# Designing a minibinder against a succinyltransferase-like protein

A loop tryptophan offers its broad aromatic ring to any binder that approaches this site on the succinyltransferase-like protein of Terracoccus luteus. The site also includes other nonpolar loop residues, acidic side chains and a helix bearing arginines. The binder is a 69-residue minibinder. Every structure and outcome here comes from computation, and none from experiment.

Target sequence: MDARSLRRRAATRLRVRLEQARAQALTLRFAGVRVHPRARLARGVRVDVAPGGRLVLGPCAVAGGTVIEVGPAGRLELLGDFVGPGSVVVARRSVRVGPGTLVAEMCVLRDSDHARASDGTIDPVAHDSAPVTVGAHCWLGARVTVLKGVSLGDGSTAGAGAVITRDVAAGSTVVGVPARALGGDGG

Starting binder: RDPDFSELRSFFREFFDLFRDFKETGNPESFDRLLSFIKRGQPGRYFAFFGSFSPEFFEWLEDMKEEFQ

Modelled complex:
Amino acid sequence: MDARSLRRRAATRLRVRLEQARAQALTLRFAGVRVHPRARLARGVRVDVAPGGRLVLGPCAVAGGTVIEVGPAGRLELLGDFVGPGSVVVARRSVRVGPGTLVAEMCVLRDSDHARASDGTIDPVAHDSAPVTVGAHCWLGARVTVLKGVSLGDGSTAGAGAVITRDVAAGSTVVGVPARALGGDGG
Amino acid sequence: RDPDFSELRSFFREFFDLFRDFKETGNPESFDRLLSFIKRGQPGRYFAFFGSFSPEFFEWLEDMKEEFQ
């Protein structure tokens, strides 16, 4: 192993340790947080866990620019392997991302939206929420949005730019806005 | 348009087989095949399914490779 290889390995180990330390520091900042020893937060990840909220961060590498928010009644289990840069994960009720799942850049996983008043205007305070579940070994392509109340079954794939408005069967691939299944069983 | 679902499923299966094998074993051949698969730019419509793999994703793969050594 030459000197360039040794320097690269040392730099990588230092960066990984710093990101792991950043993830572990969440347990000092927030009471409701559990963090796996191999969890990683890149520089520029924003995390906010309200009092009463709970976050379980598995052995997941979270890339910079990603925002993680957990509300006072919220539960978030982020158990996948990777969340790409600039993604938004918000749990006001429940969001779960299963083991082995890969989430690409600029994705949105949010279990809530603002409520609407009877005249159709947006209520700035009230929210409607419903659980979001992403199974194990899924792939969410870049800029995928998962709407509240949606379950993606284990081994499912969402094509880049898809807006997932309904449940996705295990092992299936969905694409488009609104997302529909490929392979003959339309969404 | 009629997407070739069997081709997509085959590419997707190969990606995850290579990724899982590399993640579990550290097999350098699996890493090289995975990286080549990603870096060659998959056929245009399959590239649209994955989007551009971010520099952060490639860095993460390289980190994993280094951790096996």

At the start, several binder phenylalanines gather around the target's Trp139 and Leu102. The binder's third helix rests aromatic rings on target Phe82 and pairs acidic residues with target Arg9, Arg15 and Arg40. Each step mutates the reference, meaning the best design so far, and is compared with it.

## Step 1: Position 63

Is predicted complex formation favoured or disfavoured by tryptophan in place of the binder's Asp63? Disfavoured, so the starting design remains the reference.

From the third helix, Asp63 forms salt bridges with target Arg15 and Arg40 and touches Thr12 and Val16. The variant cannot be placed reliably on the target, so its contacts are unknown. A bulky, neutral ring is probably a poor substitute for a carboxylate between two arginines.

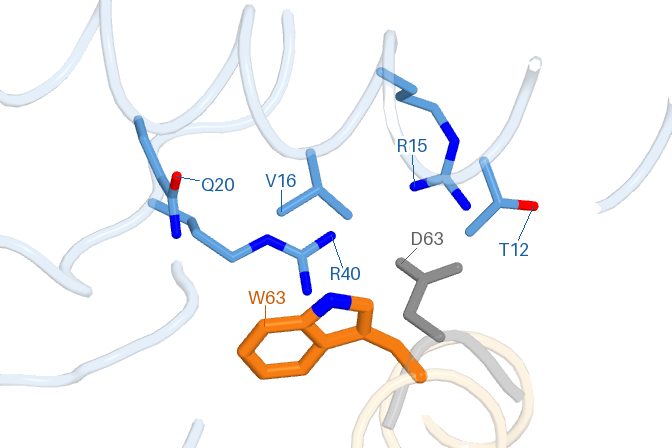
Tryptophan (orange) in place of binder Asp63 (gray), with target Thr12, Arg15, Val16, Gln20 and Arg40 in blue. Here and below, any dashes link polar atoms that lie close in one sampled model; the text counts only contacts that most of the models share.

## Step 2: Position 1

Could methionine in place of Arg1 cost the binder some of its grip? No, the predicted grip stays about as before, and the mutation is not kept.

Neither side chain makes lasting contact with the target from this terminal loop, which may explain the indifference to charge.

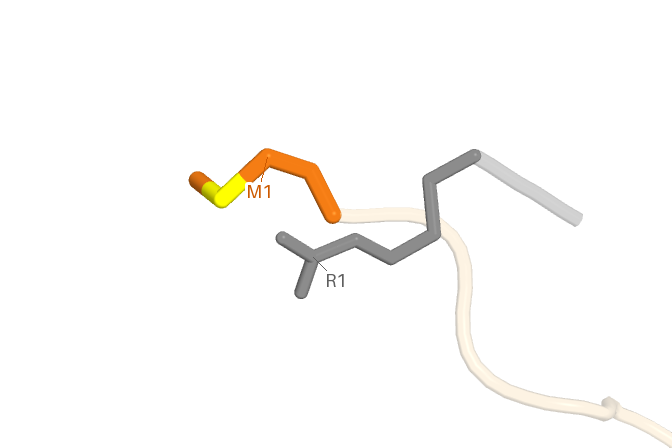
Methionine in place of binder Arg1, with the old binder overlaid on the new pose and no target residue near enough to draw.

## Step 3: Position 56

Would a binder with aspartate in place of Glu56 bind less well than the reference? No, it is predicted to bind about as well, and Glu56 stays.

This third-helix position lies against target Ala63 and Pro85 in both versions. Shortening the side chain by one carbon preserves its charge and its partners.

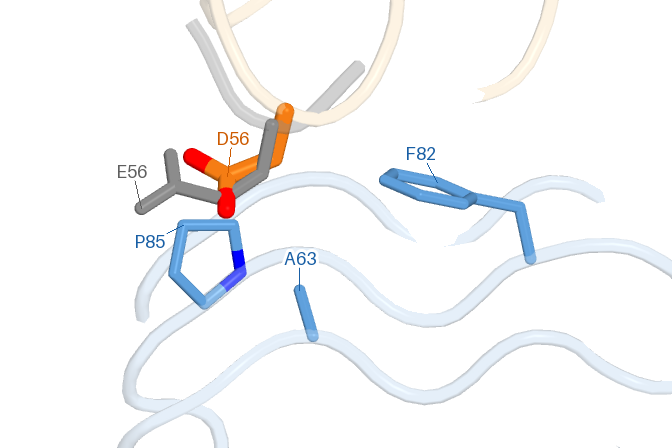
Aspartate in place of binder Glu56, with target Ala63, Phe82 and Pro85.

## Step 4: Positions 5 and 19

Is complex formation favoured or disfavoured by aspartate in place of Phe5 and tyrosine in place of Phe19, both in the binder's first helix? Favoured in the prediction, and this variant becomes the reference.

Phe5 leans on target Leu182 and Gly183, whereas Asp5 keeps the leucine contact and hydrogen-bonds to the glycine's backbone. Tyr19 retains the ring contact with target Leu102 and adds a hydrogen bond to Asp81. Elsewhere, binder Leu8, Phe16 and Phe57 gain contacts with target Leu182, Cys138 and Leu102, respectively. The new hydrogen bonds plausibly help, but neither mutation can be credited alone.

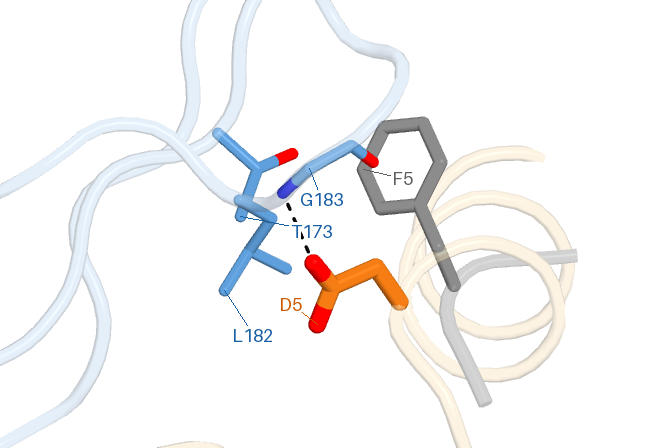
Aspartate in place of binder Phe5, with target Thr173, Leu182 and Gly183.

## Step 5: Position 59

Could lysine in place of Glu59 loosen the binder's grip? No, the modelled grip is much the same, and the reference is unchanged.

Glu59, in the third helix, forms a salt bridge with target Arg15. Lysine still touches that arginine but brings a like charge close, while binder Phe49 and Asp63 lose packing against target Val175 and Arg40, respectively. The bridge from position 59 therefore seems dispensable.

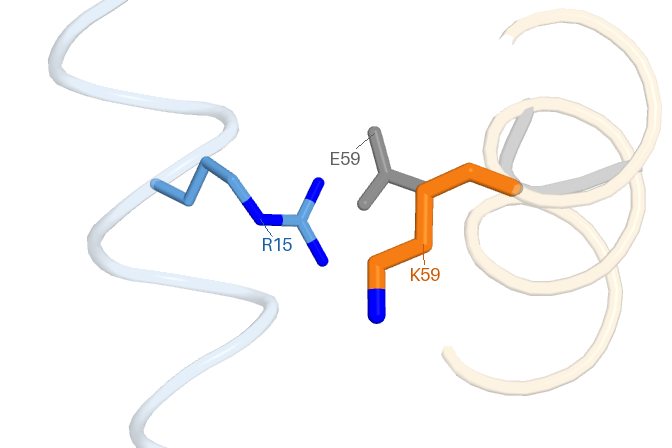
Lysine in place of binder Glu59, with target Arg15.

## Step 6: Positions 9 and 57

Would a binder with glutamine in place of Arg9 and leucine in place of Phe57 bind less well? Yes, it is predicted to, and both mutations are dropped.

The binder's Arg9, in the first helix, hydrogen-bonds to the backbone of target Gly183 and touches Gly184 and Asp185. Glutamine only grazes that region. In the third helix, Phe57 spans target Phe82 and Leu102, while leucine reaches only Phe82. Both positions lose contacts, but the pairing hides whether either loss is responsible.

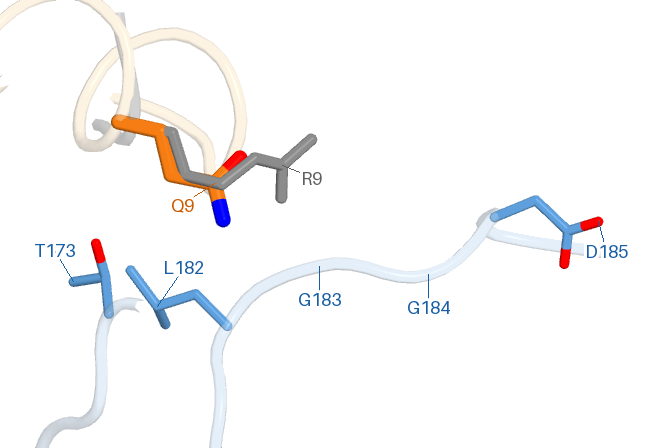
Glutamine in place of binder Arg9, with target Thr173, Leu182, Gly183, Gly184 and Asp185.

## Step 7: Position 54

Does glutamate in place of the binder's Ser54 favour or disfavour complex formation? It is computed to disfavour it, so serine stays.

This loop serine sits against target Pro85. Glutamate keeps that contact but extends to target Glu105, bringing two negative charges together. Repulsion is the likely cost, though binder Glu66 also loses touch with target Thr12.

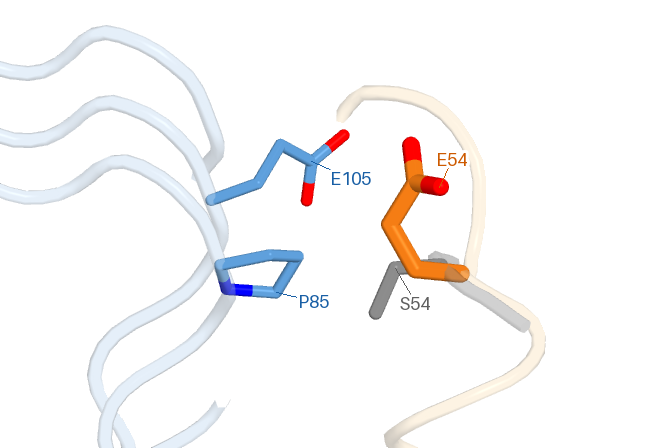
Glutamate in place of binder Ser54, with target Pro85 and Glu105.

## Step 8: Position 63

Could asparagine in place of Asp63 cost the binder some grip? Yes, the predicted grip loosens, and aspartate is retained.

Asparagine still touches target Thr12, but a hydrogen bond to Arg15 replaces the salt bridges to Arg15 and Arg40. The contact with target Val16 goes, as does binder Glu59's packing against Arg15. Because asparagine is close to aspartate in size, this result and step 1 together point to the negative charge as what matters.

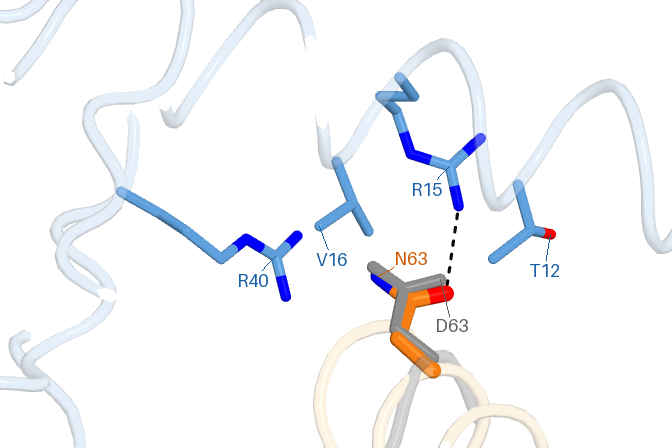
Asparagine in place of binder Asp63, with target Thr12, Arg15, Val16 and Arg40.

## Step 9: Positions 16 and 57

Would a binder with valine in place of Phe16 and glutamate in place of Phe57 bind less well? No, about as well by prediction, and neither mutation is kept.

In the first helix, Phe16 lies against target His137, Cys138 and Trp139, a surface valine only skims. Glu57 keeps target Phe82, trades Leu102 for Ala104 and approaches the like charge of Glu105. Binder Trp60 also loses target Ala61. New contacts may compensate: binder Phe12, Tyr19 and Arg20 settle against target Gly159, Asp81 and His137, respectively.

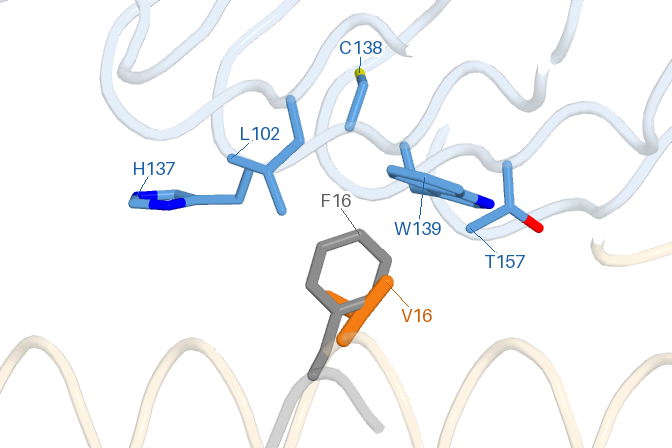
Valine in place of binder Phe16, with target Leu102, His137, Cys138, Trp139 and Thr157.

## Step 10: Position 48

Is predicted complex formation favoured or disfavoured by proline in place of the binder's Ala48? Favoured, and Pro48 joins the reference.

Both residues merely brush target Ala160. Binder Phe16 actually loses contact with target Cys138 and Trp139, as does binder Glu66 with target Thr12, so the contacts do not explain the gain. Proline restricts backbone motion and may steady this loop, where neighbouring Phe49 makes a backbone hydrogen bond to Ala160.

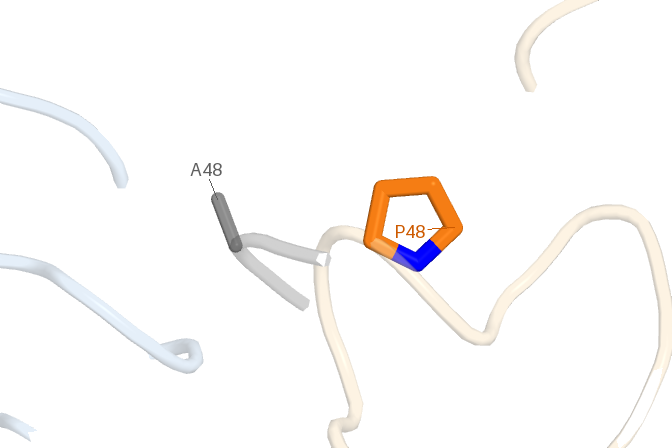
Proline in place of binder Ala48, with the old binder overlaid on the new pose and no target residue near enough to draw.

## Step 11: Position 9

Could valine in place of the binder's Arg9 weaken its grip? No, the computed grip stays about level, and the reference keeps arginine.

In the current reference, this first-helix arginine touches target Leu182 and Gly184 and hydrogen-bonds to the latter's backbone. Valine keeps only the leucine contact. The hydrogen bond appears unnecessary, which cautions against blaming step 6 on a lost backbone bond alone.

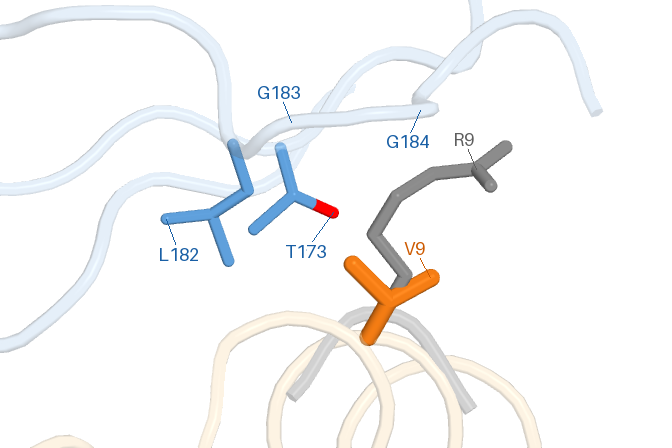
Valine in place of binder Arg9, with target Thr173, Leu182, Gly183 and Gly184.

## Step 12: Position 43

Would a binder with asparagine in place of Pro43 bind less well than the reference? No, it is predicted to bind far better, and it becomes the reference.

Neither residue holds a contact with the target from this spot in the second helix. Elsewhere, binder Phe12 gains target Gly159, and binder Phe16 gains target Leu102 and Trp139. Proline lacks the amide hydrogen used in helical hydrogen bonds, so replacing it may relax the helix and help seat those rings. That indirect route is only an inference.

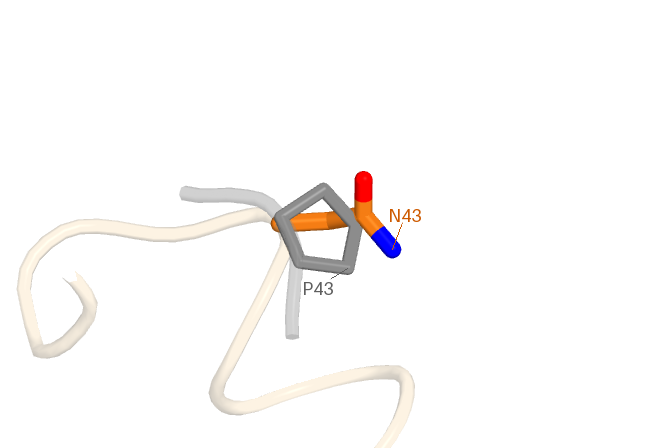
Asparagine in place of binder Pro43, with no target residue near enough to draw.

## Step 13: Positions 52 and 53

Is complex formation favoured or disfavoured by glycine in place of the binder's Ser52 and proline in place of its Phe53? Disfavoured in the prediction, and the reference stands.

Ser52 hydrogen-bonds to target Glu105, and Phe53 rests on target Trp139. Their replacements only graze Glu105. The salt bridge from binder Asp5 to target Arg180 also disappears, along with packing by binder Phe12 and Lys23 on target Gly159 and Asp81, respectively. Lost contacts or a reshaped loop could be responsible, and the two mutations cannot be separated.

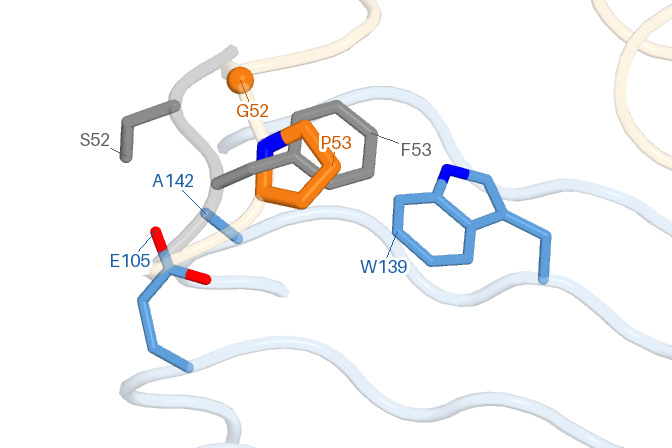
Glycine and proline in place of binder Ser52 and Phe53, with target Glu105, Trp139 and Ala142.

## Step 14: Positions 59 and 66

Could arginine in place of Glu59 and aspartate in place of Glu66 cost the binder some grip? No, the expected grip is about as before, and neither is carried forward.

As in step 5, position 59 exchanges its salt bridge with target Arg15 for contact between like charges. Further along the third helix, Glu66 bridges to target Arg9, whereas Asp66 bridges to target Arg8, touches Arg9 and hydrogen-bonds to Thr12. Binder Phe12 loses target Gly159. The adjacent arginines seem able to accommodate either acid.

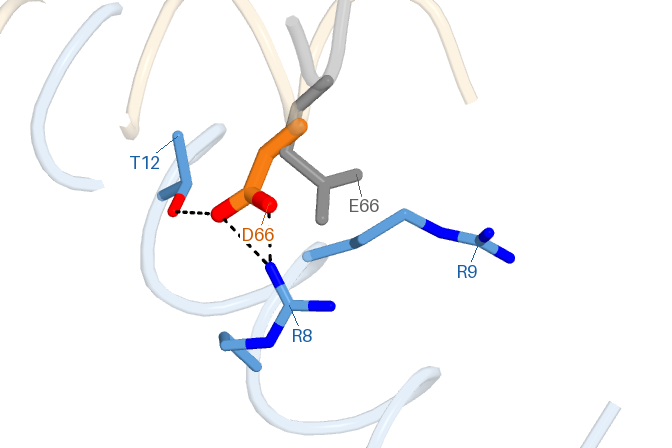
Aspartate in place of binder Glu66, with target Arg8, Arg9 and Thr12.

## Step 15: Positions 23 and 60

Would a binder with histidine in place of Lys23 and serine in place of Trp60 bind less well? Yes, it is predicted to bind far less well, and both mutations are discarded.

From the third helix, Trp60 covers target Ala61, Asp81, Phe82 and Leu102, of which serine reaches only Phe82. In the first helix, His23 still touches target Asp81 but offers a hydrogen bond instead of lysine's salt bridge. Binder Ser52 also loses its bond to target Glu105. Removing the large ring plausibly leaves a gap, though the lost charge may share the blame.

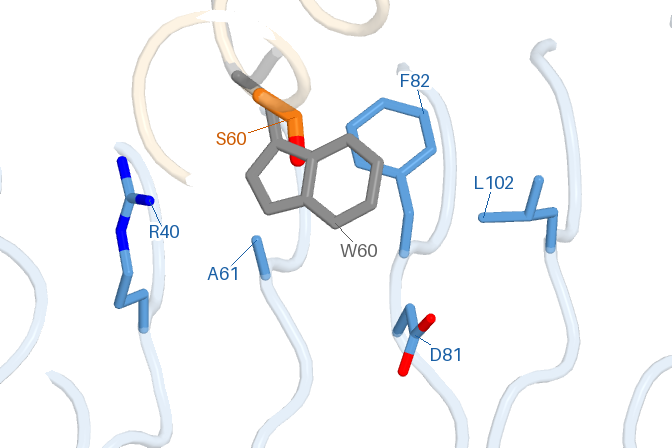
Serine in place of binder Trp60, with target Arg40, Ala61, Asp81, Phe82 and Leu102.

## The resulting design

The best design is the reference from step 12, predicted to bind far better than the start, with a confidently modelled interface. It carries Asp5, Tyr19, Asn43 and Pro48.

Final binder: RDPDDSELRSFFREFFDLYRDFKETGNPESFDRLLSFIKRGQNGRYFPFFGSFSPEFFEWLEDMKEEFQ

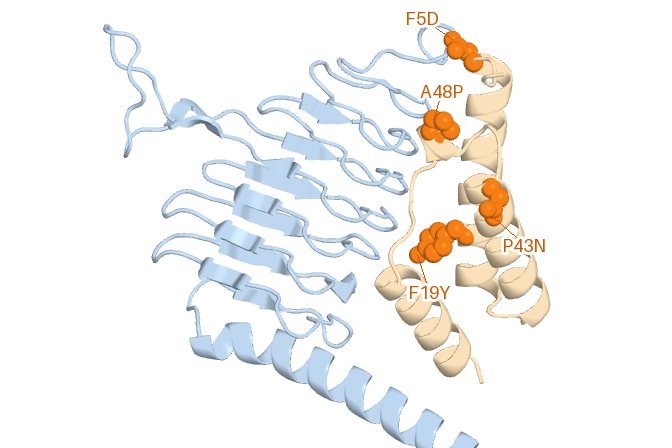
The whole final complex, with the target pale blue, the binder pale orange and the side chains that differ from the start as orange spheres.

## What this target wants from a binder

The predictions favour an aromatic core. Binder Phe12, Phe15, Phe16 and Phe53 surround target Trp139, while binder Phe57 and Trp60 cover target Phe82 and Leu102. Paired mutations that remove Phe53 or Trp60 fare worse, so those rings are best kept. Positions 16 and 57 tolerate at least one joint replacement.

Around that core, the predictions favour matched polar partners, most clearly a negative charge at binder position 63 facing target Arg15 and Arg40. Binder Asp5 and Tyr19 help as a pair, bonding to target Gly183 and Asp81. The best design also keeps Lys23 beside target Asp81, Ser52 beside target Glu105 and the Phe49 backbone against target Ala160. Binder positions 1, 9, 56, 59 and 66 allow some variation.

The predictions argue against a neutral residue at binder position 63, an acid at 54, and glycine with proline at 52 and 53. They also favour proline in the loop at 48 and asparagine over proline in the helix at 43, which suggests that residues with little or no target contact can shape how well the others fit.